Nanobody variants against a Microbacterium DUF4440 domain-containing protein

Let's begin with the surface our nanobody covers on its target, a DUF4440 domain-containing protein from Microbacterium. Helices, strands and loops all contribute, setting leucines and a tryptophan among arginines and acidic side chains.

Here is the target: MIDTITDVADRIRDAEIALLTSSVRQDARRLRELLHPDFTEIGRSGRMWTRADLLVDLVEEPTRATPDTDEWTFQPLGADAVLVTFRVIAGSRISRHSSIWDTTGDEPTLRFHQGTDLSDGTRP

And here is the starting nanobody: EVQLVESGGGLVQPGRSLTLSCAASGFTFRNKHMGWYRQAPGKQRELVAAIYKSDLIYADSVKGRFTISRDNAKNSIYLQMNSLRPEDTALYYCAALPSYWTGVYWGQGTQVTVSS

Modelled complex:
Amino acid sequence: MIDTITDVADRIRDAEIALLTSSVRQDARRLRELLHPDFTEIGRSGRMWTRADLLVDLVEEPTRATPDTDEWTFQPLGADAVLVTFRVIAGSRISRHSSIWDTTGDEPTLRFHQGTDLSDGTRP
Amino acid sequence: EVQLVESGGGLVQPGRSLTLSCAASGFTFRNKHMGWYRQAPGKQRELVAAIYKSDLIYADSVKGRFTISRDNAKNSIYLQMNSLRPEDTALYYCAALPSYWTGVYWGQGTQVTVSS
Repeated sequence: MIDTITDVADRIRDAEIALLTSSVRQDARRLRELLHPDFTEIGRSGRMWTRADLLVDLVEEPTRATPDTDEWTFQPLGADAVLVTFRVIAGSRISRHSSIWDTTGDEPTLRFHQGTDLSDGTRP
Repeated sequence: EVQLVESGGGLVQPGRSLTLSCAASGFTFRNKHMGWYRQAPGKQRELVAAIYKSDLIYADSVKGRFTISRDNAKNSIYLQMNSLRPEDTALYYCAALPSYWTGVYWGQGTQVTVSS
């Protein structure tokens, strides 16, 4: 048992914030370092996205400010994975996120992600 | 700034057709994940159709009647709505659906009313 869950959580939080940061999102090398080869995401429409999809899609995004985050939780799922939840605040757009990070290598890599808008469903 | 502007809504009789348009600006539009959502009074906003490159998704309630399409040169997506039913009455929203992002970019909505 590693006395490093706080260190791992800090690294994962920094990596999640990096994935929200335009310069990182536009950098394929950084994305390959952060995203597990088998990474998948369920998008808002229900479409499944892969690492290859993100590497193509994110590089063409307009540059914008890194959104604020809060309400972080980190739950180890055995020795090799961490379940992460957090909130993202981008102006009036607020969402909650679930991620699973693979911790088997020297650096954590994102294995799965899904986000949900807080204003979804009942907002006009 | 990302802007999505819908048009083409209106009042139509059951069984008729409408085409909705959404013009996008403020981002690189080509092949981005886009969609149409709708919200009827007192109901949750629901996905109608989405497009990413050539991949299409439709809600079961509209399959075979509605078609989403994209014109990258015009930075626009469209929703062709055929065989309209009173149940299709709703405010229709264009949406930009970025990957690994928490907020959906929404348009203002265009009203579709299907009534005799």

Numbering runs sequentially along each chain, without an antibody scheme. At the outset, the binder's CDR1 loop reaches from target S45 to P62, CDR2 lies against target R47 and W49, and CDR3 meets target L19, L20 and L54.

Everything I say about binding comes from scoring the interfaces of predicted structures, with nothing measured. We compare each variant with the best design so far, the incumbent, and carry substitutions forward only when the variant replaces it.

Trial 1. We make Y100N and V104K in CDR3, and the pair is expected to hurt binding. In the incumbent, Y100 rests against target L19, L54, L110 and H113 and hydrogen-bonds to E16, while V104 only grazes the target. The variant cannot be placed reliably, so it is an inference that asparagine is too small and polar for that leucine-rich patch.

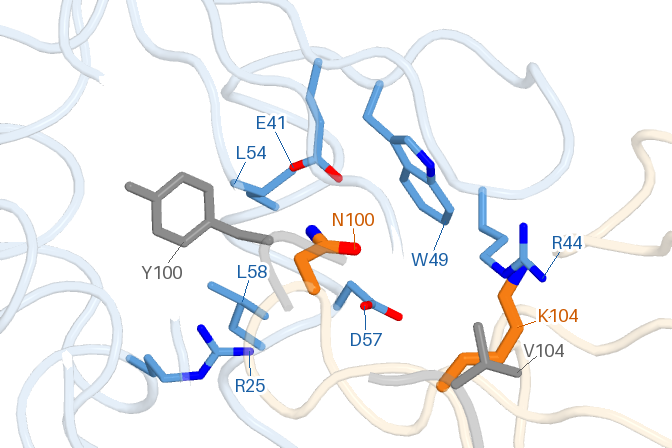
Y100N and V104K are overlaid on the incumbent's pose near target R25, E41, R44 and L54, with old side chains gray, new ones orange and target residues blue. In every panel, a dashed line is a polar contact in that particular model; the description keeps to bonds found in a majority of the models.

Trial 2. With T28I and R30I in CDR1, predicted affinity is about the same. Isoleucine at 28 gives up threonine's hydrogen bond to the backbone of target E60, and position 30 merely brushes E60 either way. Neither original side chain seems essential, and we keep the incumbent.

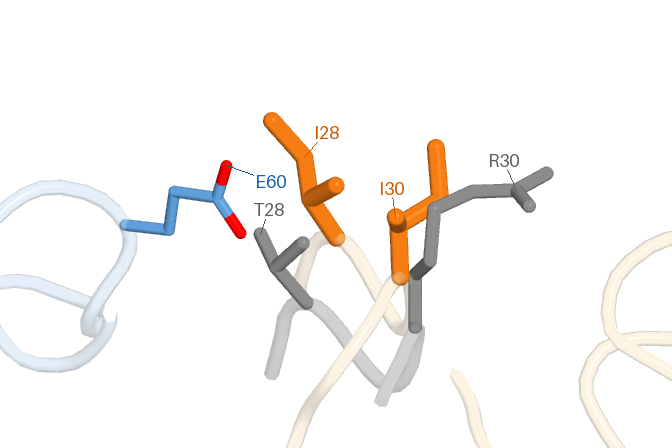
T28I and R30I appear beside target E60.

Trial 3. S99R and Y105R, both in CDR3, bring a predicted loss. Binder S99 touches target L54 and hydrogen-bonds to D57, while Y105 sits loosely by target R93. An arginine at 105 might repel R93, but we have no dependable model of this complex and cannot separate the substitutions.

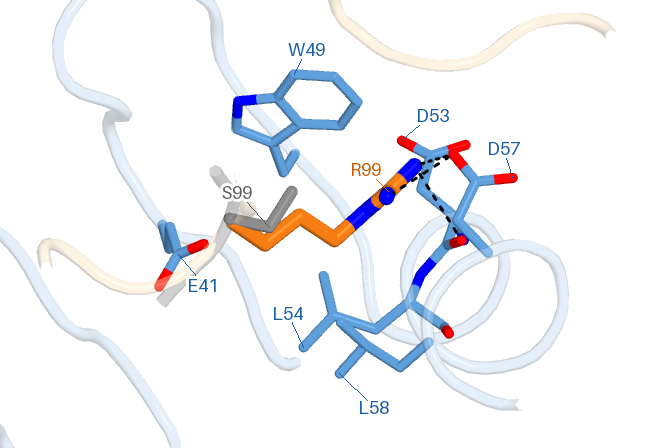
S99R is shown with target W49, L54 and D57.

Trial 4. Now take S99L and Y100L, which together are predicted to boost binding greatly. L99 trades serine's hydrogen bond for broader packing on target W49, D53, L54 and D57. L100 loses the bond to target E16 but keeps L19, L54 and H113, and reaches L58 in place of L110. The backbone bonds to target R25 and E41 survive, and binder K32 gains a salt bridge to target E60. A better nonpolar fit plausibly explains the result, and both leucines enter the incumbent.

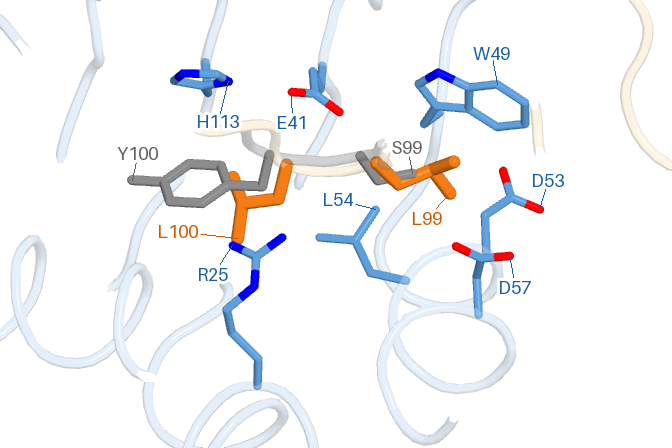
S99L and Y100L sit among target R25, E41, W49, L54 and H113.

Trial 5. The variant with K32R in CDR1 and Y52F in CDR2 is expected to be a much weaker binder. K32 forms salt bridges with target D57 and E60, which arginine fails to reproduce despite its matching charge. F52 still lies against target R47 and W49. The lost bridges are the visible change, though the missing tyrosine hydroxyl may also matter.

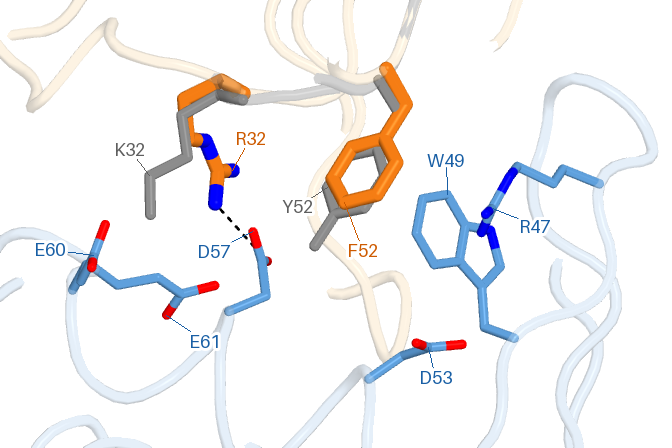
K32R and Y52F are drawn with target R47, W49, D57 and E60.

Trial 6. Predicted affinity decreases with W101G and V104D in CDR3. Glycine gives up tryptophan's broad contact with target R44, S95, H97 and G115 through D117. Binder D104 gains a salt bridge to target R44 and a backbone bond to D117, but also puts its negative charge close to that aspartate. Repulsion, lost packing or both could be responsible.

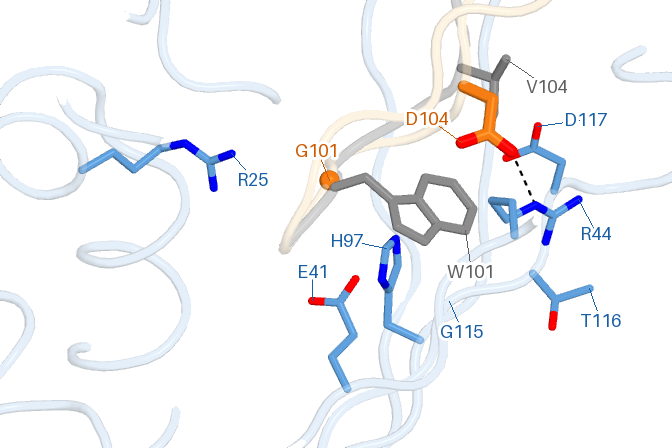
W101G and V104D appear with target R44, H97 and D117.

Trial 7. Next come H33W in CDR1 and G103L in CDR3, and the predicted loss is large. H33 hydrogen-bonds to target S45 and leans on W49, while G103 skims target R93 and S95. Both replacements add bulk, so crowding is a reasonable guess, but the variant has no trustworthy pose to check.

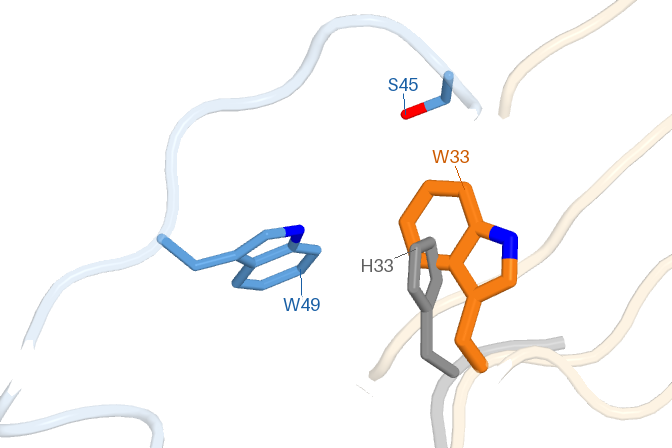
H33W is shown beside target S45 and W49.

Trial 8. Changing two CDR1 neighbours, K32H and H33V, is predicted to diminish binding sharply. Histidine is shorter than lysine and mostly neutral, making it a poorer partner for target D57 and E60. Valine has no side-chain group to bond with target S45. That is reasoning from chemistry alone, since the variant's placement is uncertain.

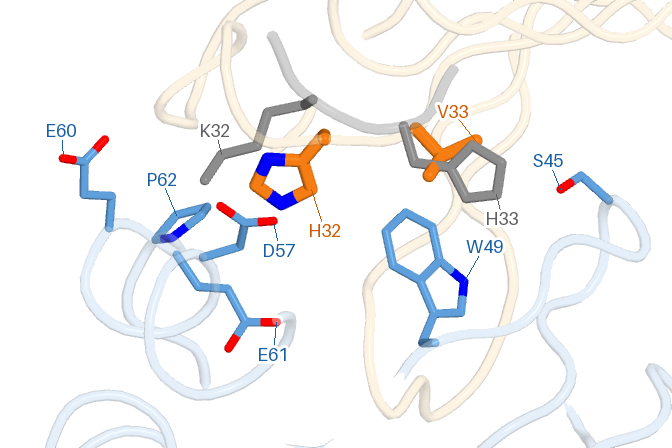
K32H and H33V are drawn with target S45, W49, D57 and E60.

Trial 9. P98Y and L99N in CDR3 leave predicted binding essentially level. Y98 adds packing against target D57, E61 and P62, and N99 stays against target W49 and L54 while hydrogen-bonding to E41. Meanwhile, binder F27 leaves target P62, and binder K32 loses its bridge to target E60. Gains and losses may cancel, and the incumbent stands.

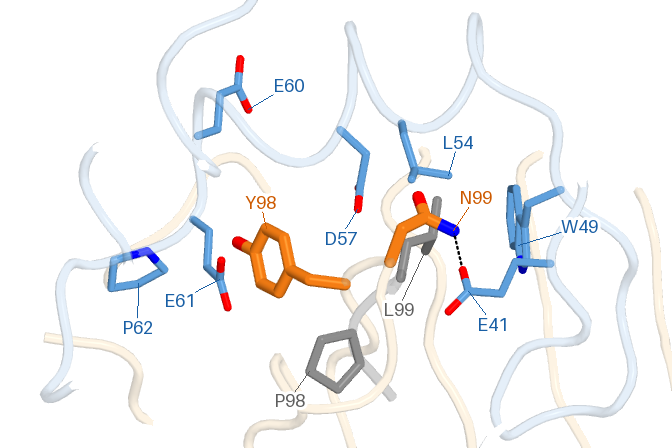
P98Y and L99N appear among target E41, W49, D57 and P62.

Trial 10. L99T with V104G is expected to hurt. Threonine keeps target W49 and L54 but lacks leucine's reach to D53 and D57, and glycine nearly lets go of target R44. Binder L100 and W101 also change some partners. The smaller side chains seem to cover this surface less well.

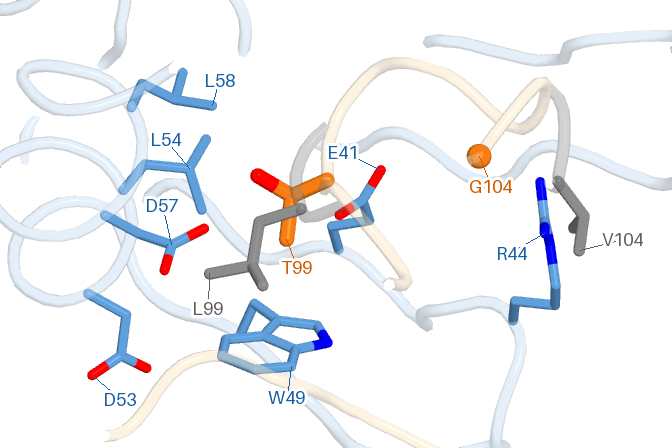
L99T and V104G are shown with target R44, W49, L54 and D57.

Trial 11. With G26E in CDR1 and G103R in CDR3, predicted affinity decreases steeply. G26 lies lightly by target P62, and G103 by target R93 and S95; neither replacement finds a lasting partner. Among several shifts elsewhere, binder L100 loses target H113. The contacts don't really explain so large an effect, though a loop may need glycine's flexibility.

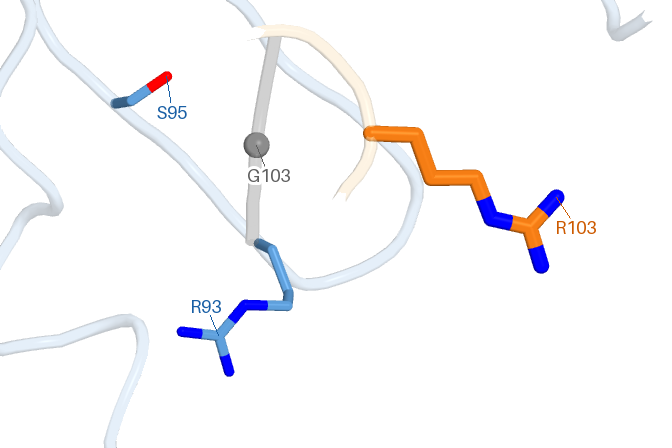
G103R is drawn near target R93 and S95.

Trial 12. Y52L in CDR2 and T102Y in CDR3 are expected to give a far weaker binder. We remove an aromatic ring from target R47 and W49, and add one where a compact threonine touches target L20 and makes a backbone bond to S95. No convincing complex emerges, so lost packing and crowding remain conjectures.

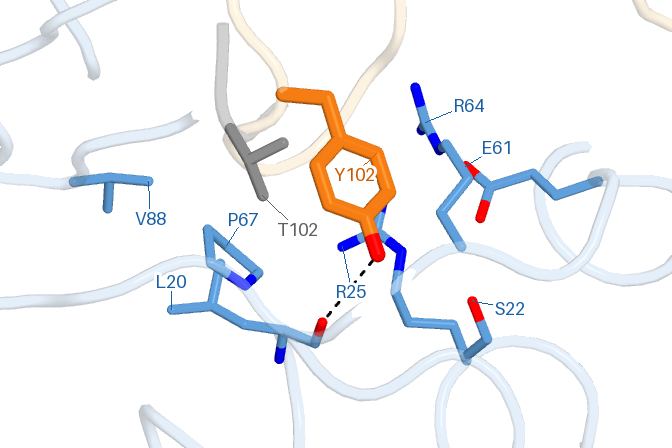
T102Y appears with target L20, R25, R64 and V88.

Trial 13. Now we combine H33E with W101G, for a predicted gain. E33 preserves histidine's contacts with target S45 and W49 and adds a salt bridge to R47. G101 again sheds the tryptophan's packing, while binder T102 gains a backbone bond to target R44. Glycine was also part of the losing pair in trial 6, so the new charge pairing is an attractive explanation, although neither substitution is tested alone. Both go into the incumbent.

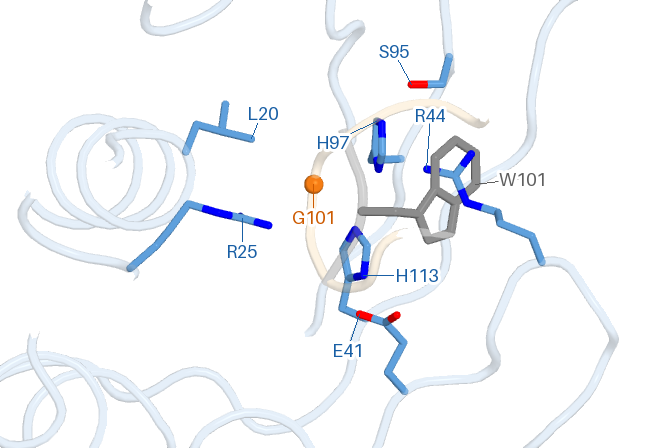
W101G is shown among target L20, R44, S95, H97 and H113.

Trial 14. L99T and L100S are predicted to diminish binding severely. The backbone bonds to target R25 and E41 persist, and the new hydroxyls even bond to target D57 and E41. But position 100 loses target L19, L58 and H113, and position 99 loses L54. Added hydrogen bonds apparently cannot pay for that much nonpolar contact.

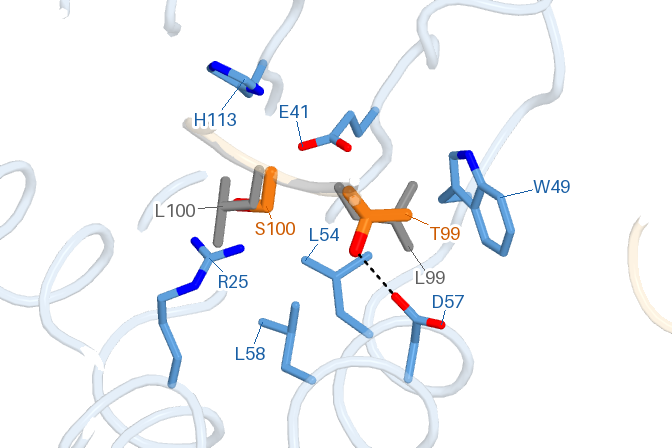
L99T and L100S sit near target E41, L54, D57, L58 and H113.

Trial 15. For E33Y and Y105K, we see a large predicted loss. Tyrosine cannot make E33's salt bridge to target R47. Binder Y105 by now rests on target R93 and hydrogen-bonds to it, so lysine would bring like charges together. Either could be costly, but the variant's pose is too uncertain to tell.

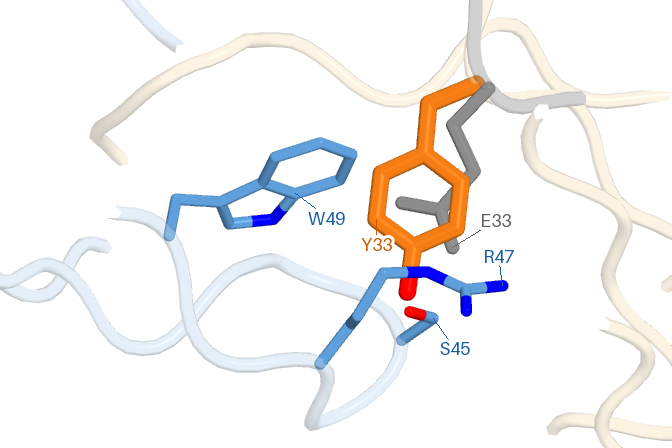
E33Y is overlaid on the incumbent's pose beside target S45, R47 and W49.

Trial 16. L99R and T102G make little difference to predicted affinity. Arginine's long side chain preserves packing on target W49 and L54 and adds a salt bridge to D57, while G102 keeps the backbone bond to target R44. Perhaps offsetting this, binder K32 loses its bridge to target D57, and binder L100 its bond to target R25. So position 99 can accept arginine in this setting, but the incumbent stays.

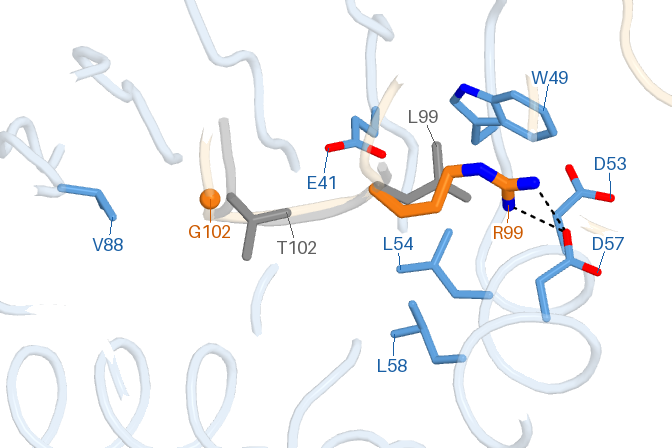
L99R and T102G are drawn with target W49, L54, D57 and V88.

Trial 17. Y52G together with G101A is expected to hurt. Alanine picks up contact with target L20 and a backbone bond to H113. However, position 52 loses its packing on target R47 and W49, and binder E33 no longer packs against R47 either. Losing the ring probably outweighs whatever alanine adds.

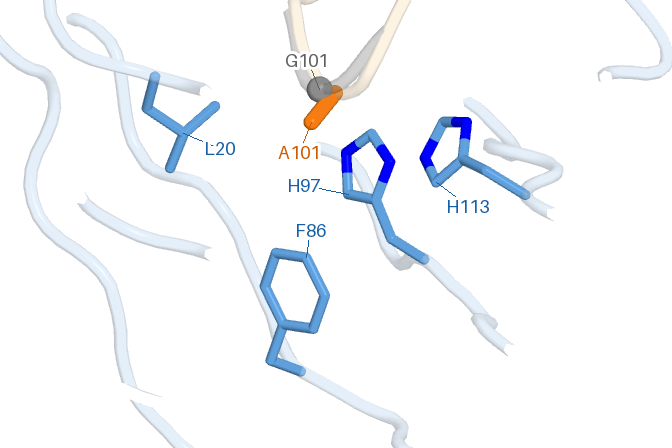
G101A appears with target L20, F86, H97 and H113.

Trial 18. Predicted affinity decreases greatly with E33A and L100E. Alanine cannot supply the side-chain bonds to target S45 and R47, and glutamate at 100 would bring a charge among target L19, L54 and L58. Both look unfavorable, though we have no reliable structure to confirm either explanation.

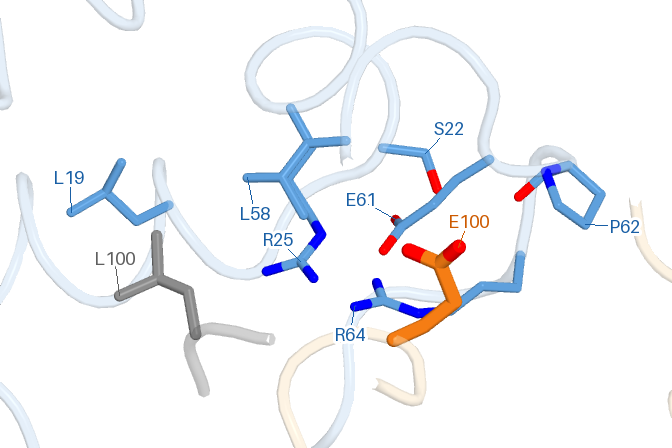
L100E is overlaid on the incumbent's pose near target L19, R25 and L58.

Trial 19. N31R in CDR1 and V104T in CDR3 are expected to help. Where asparagine hardly reached the target, R31 forms a salt bridge with E60. T104 keeps the backbone bond to target D117 and adds hydrogen bonds to both R44 and D117; a neutral hydroxyl plausibly suits those opposite charges. Binder Y52 gains a hydrogen bond to target D57, while binder K32 loses its bridge there. The substitutions share the credit, and this becomes the incumbent.

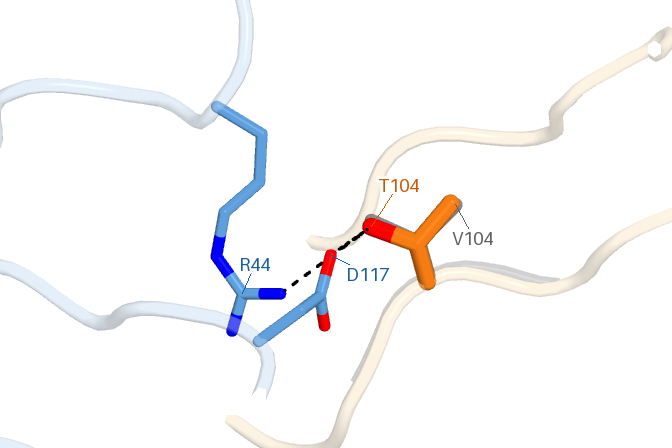
V104T is shown with target R44 and D117.

That brings us to the best design of the series, which carries N31R, H33E, S99L, Y100L, W101G and V104T. Its interface is confidently modelled, and it is expected to be a much stronger binder than the start.

Here is its sequence: EVQLVESGGGLVQPGRSLTLSCAASGFTFRRKEMGWYRQAPGKQRELVAAIYKSDLIYADSVKGRFTISRDNAKNSIYLQMNSLRPEDTALYYCAALPLLGTGTYWGQGTQVTVSS

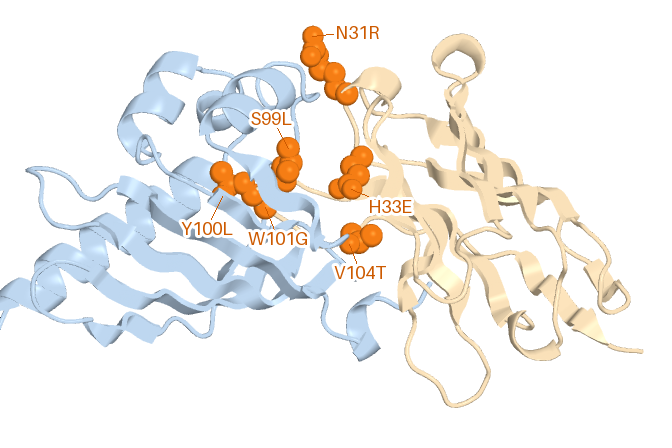
The whole final complex shows the target in pale blue and the binder in pale orange, with side chains that differ from the start as orange spheres.

So what does this target want? Substitutions came in pairs, so each preference is an inference. At the centre, the predictions favor leucine at binder position 100, against target L19, L54 and H113, with its backbone bonded to R25 and E41. Binder position 99 should cover target W49 and L54. Leucine serves well there, with asparagine and arginine tolerated in particular pairings.

Around that core, the predictions favor complementary charges: binder E33 facing target R47, and binder R31 facing target E60. They also favor tyrosines at binder 52, against target R47 and W49, and at binder 105, against target R93. Binder positions 101 to 104 do well with compact side chains, which may help their backbone bond to target H97, R44, R93, S95 and D117, with threonine at 104 linking R44 and D117.

Finally, the predictions argue against small polar or acidic residues at binder 100, bulky ones at 33 or 103, and removal of the ring at 52. They also disfavor variants that bring a negative charge beside target D117 or a positive one beside target R93.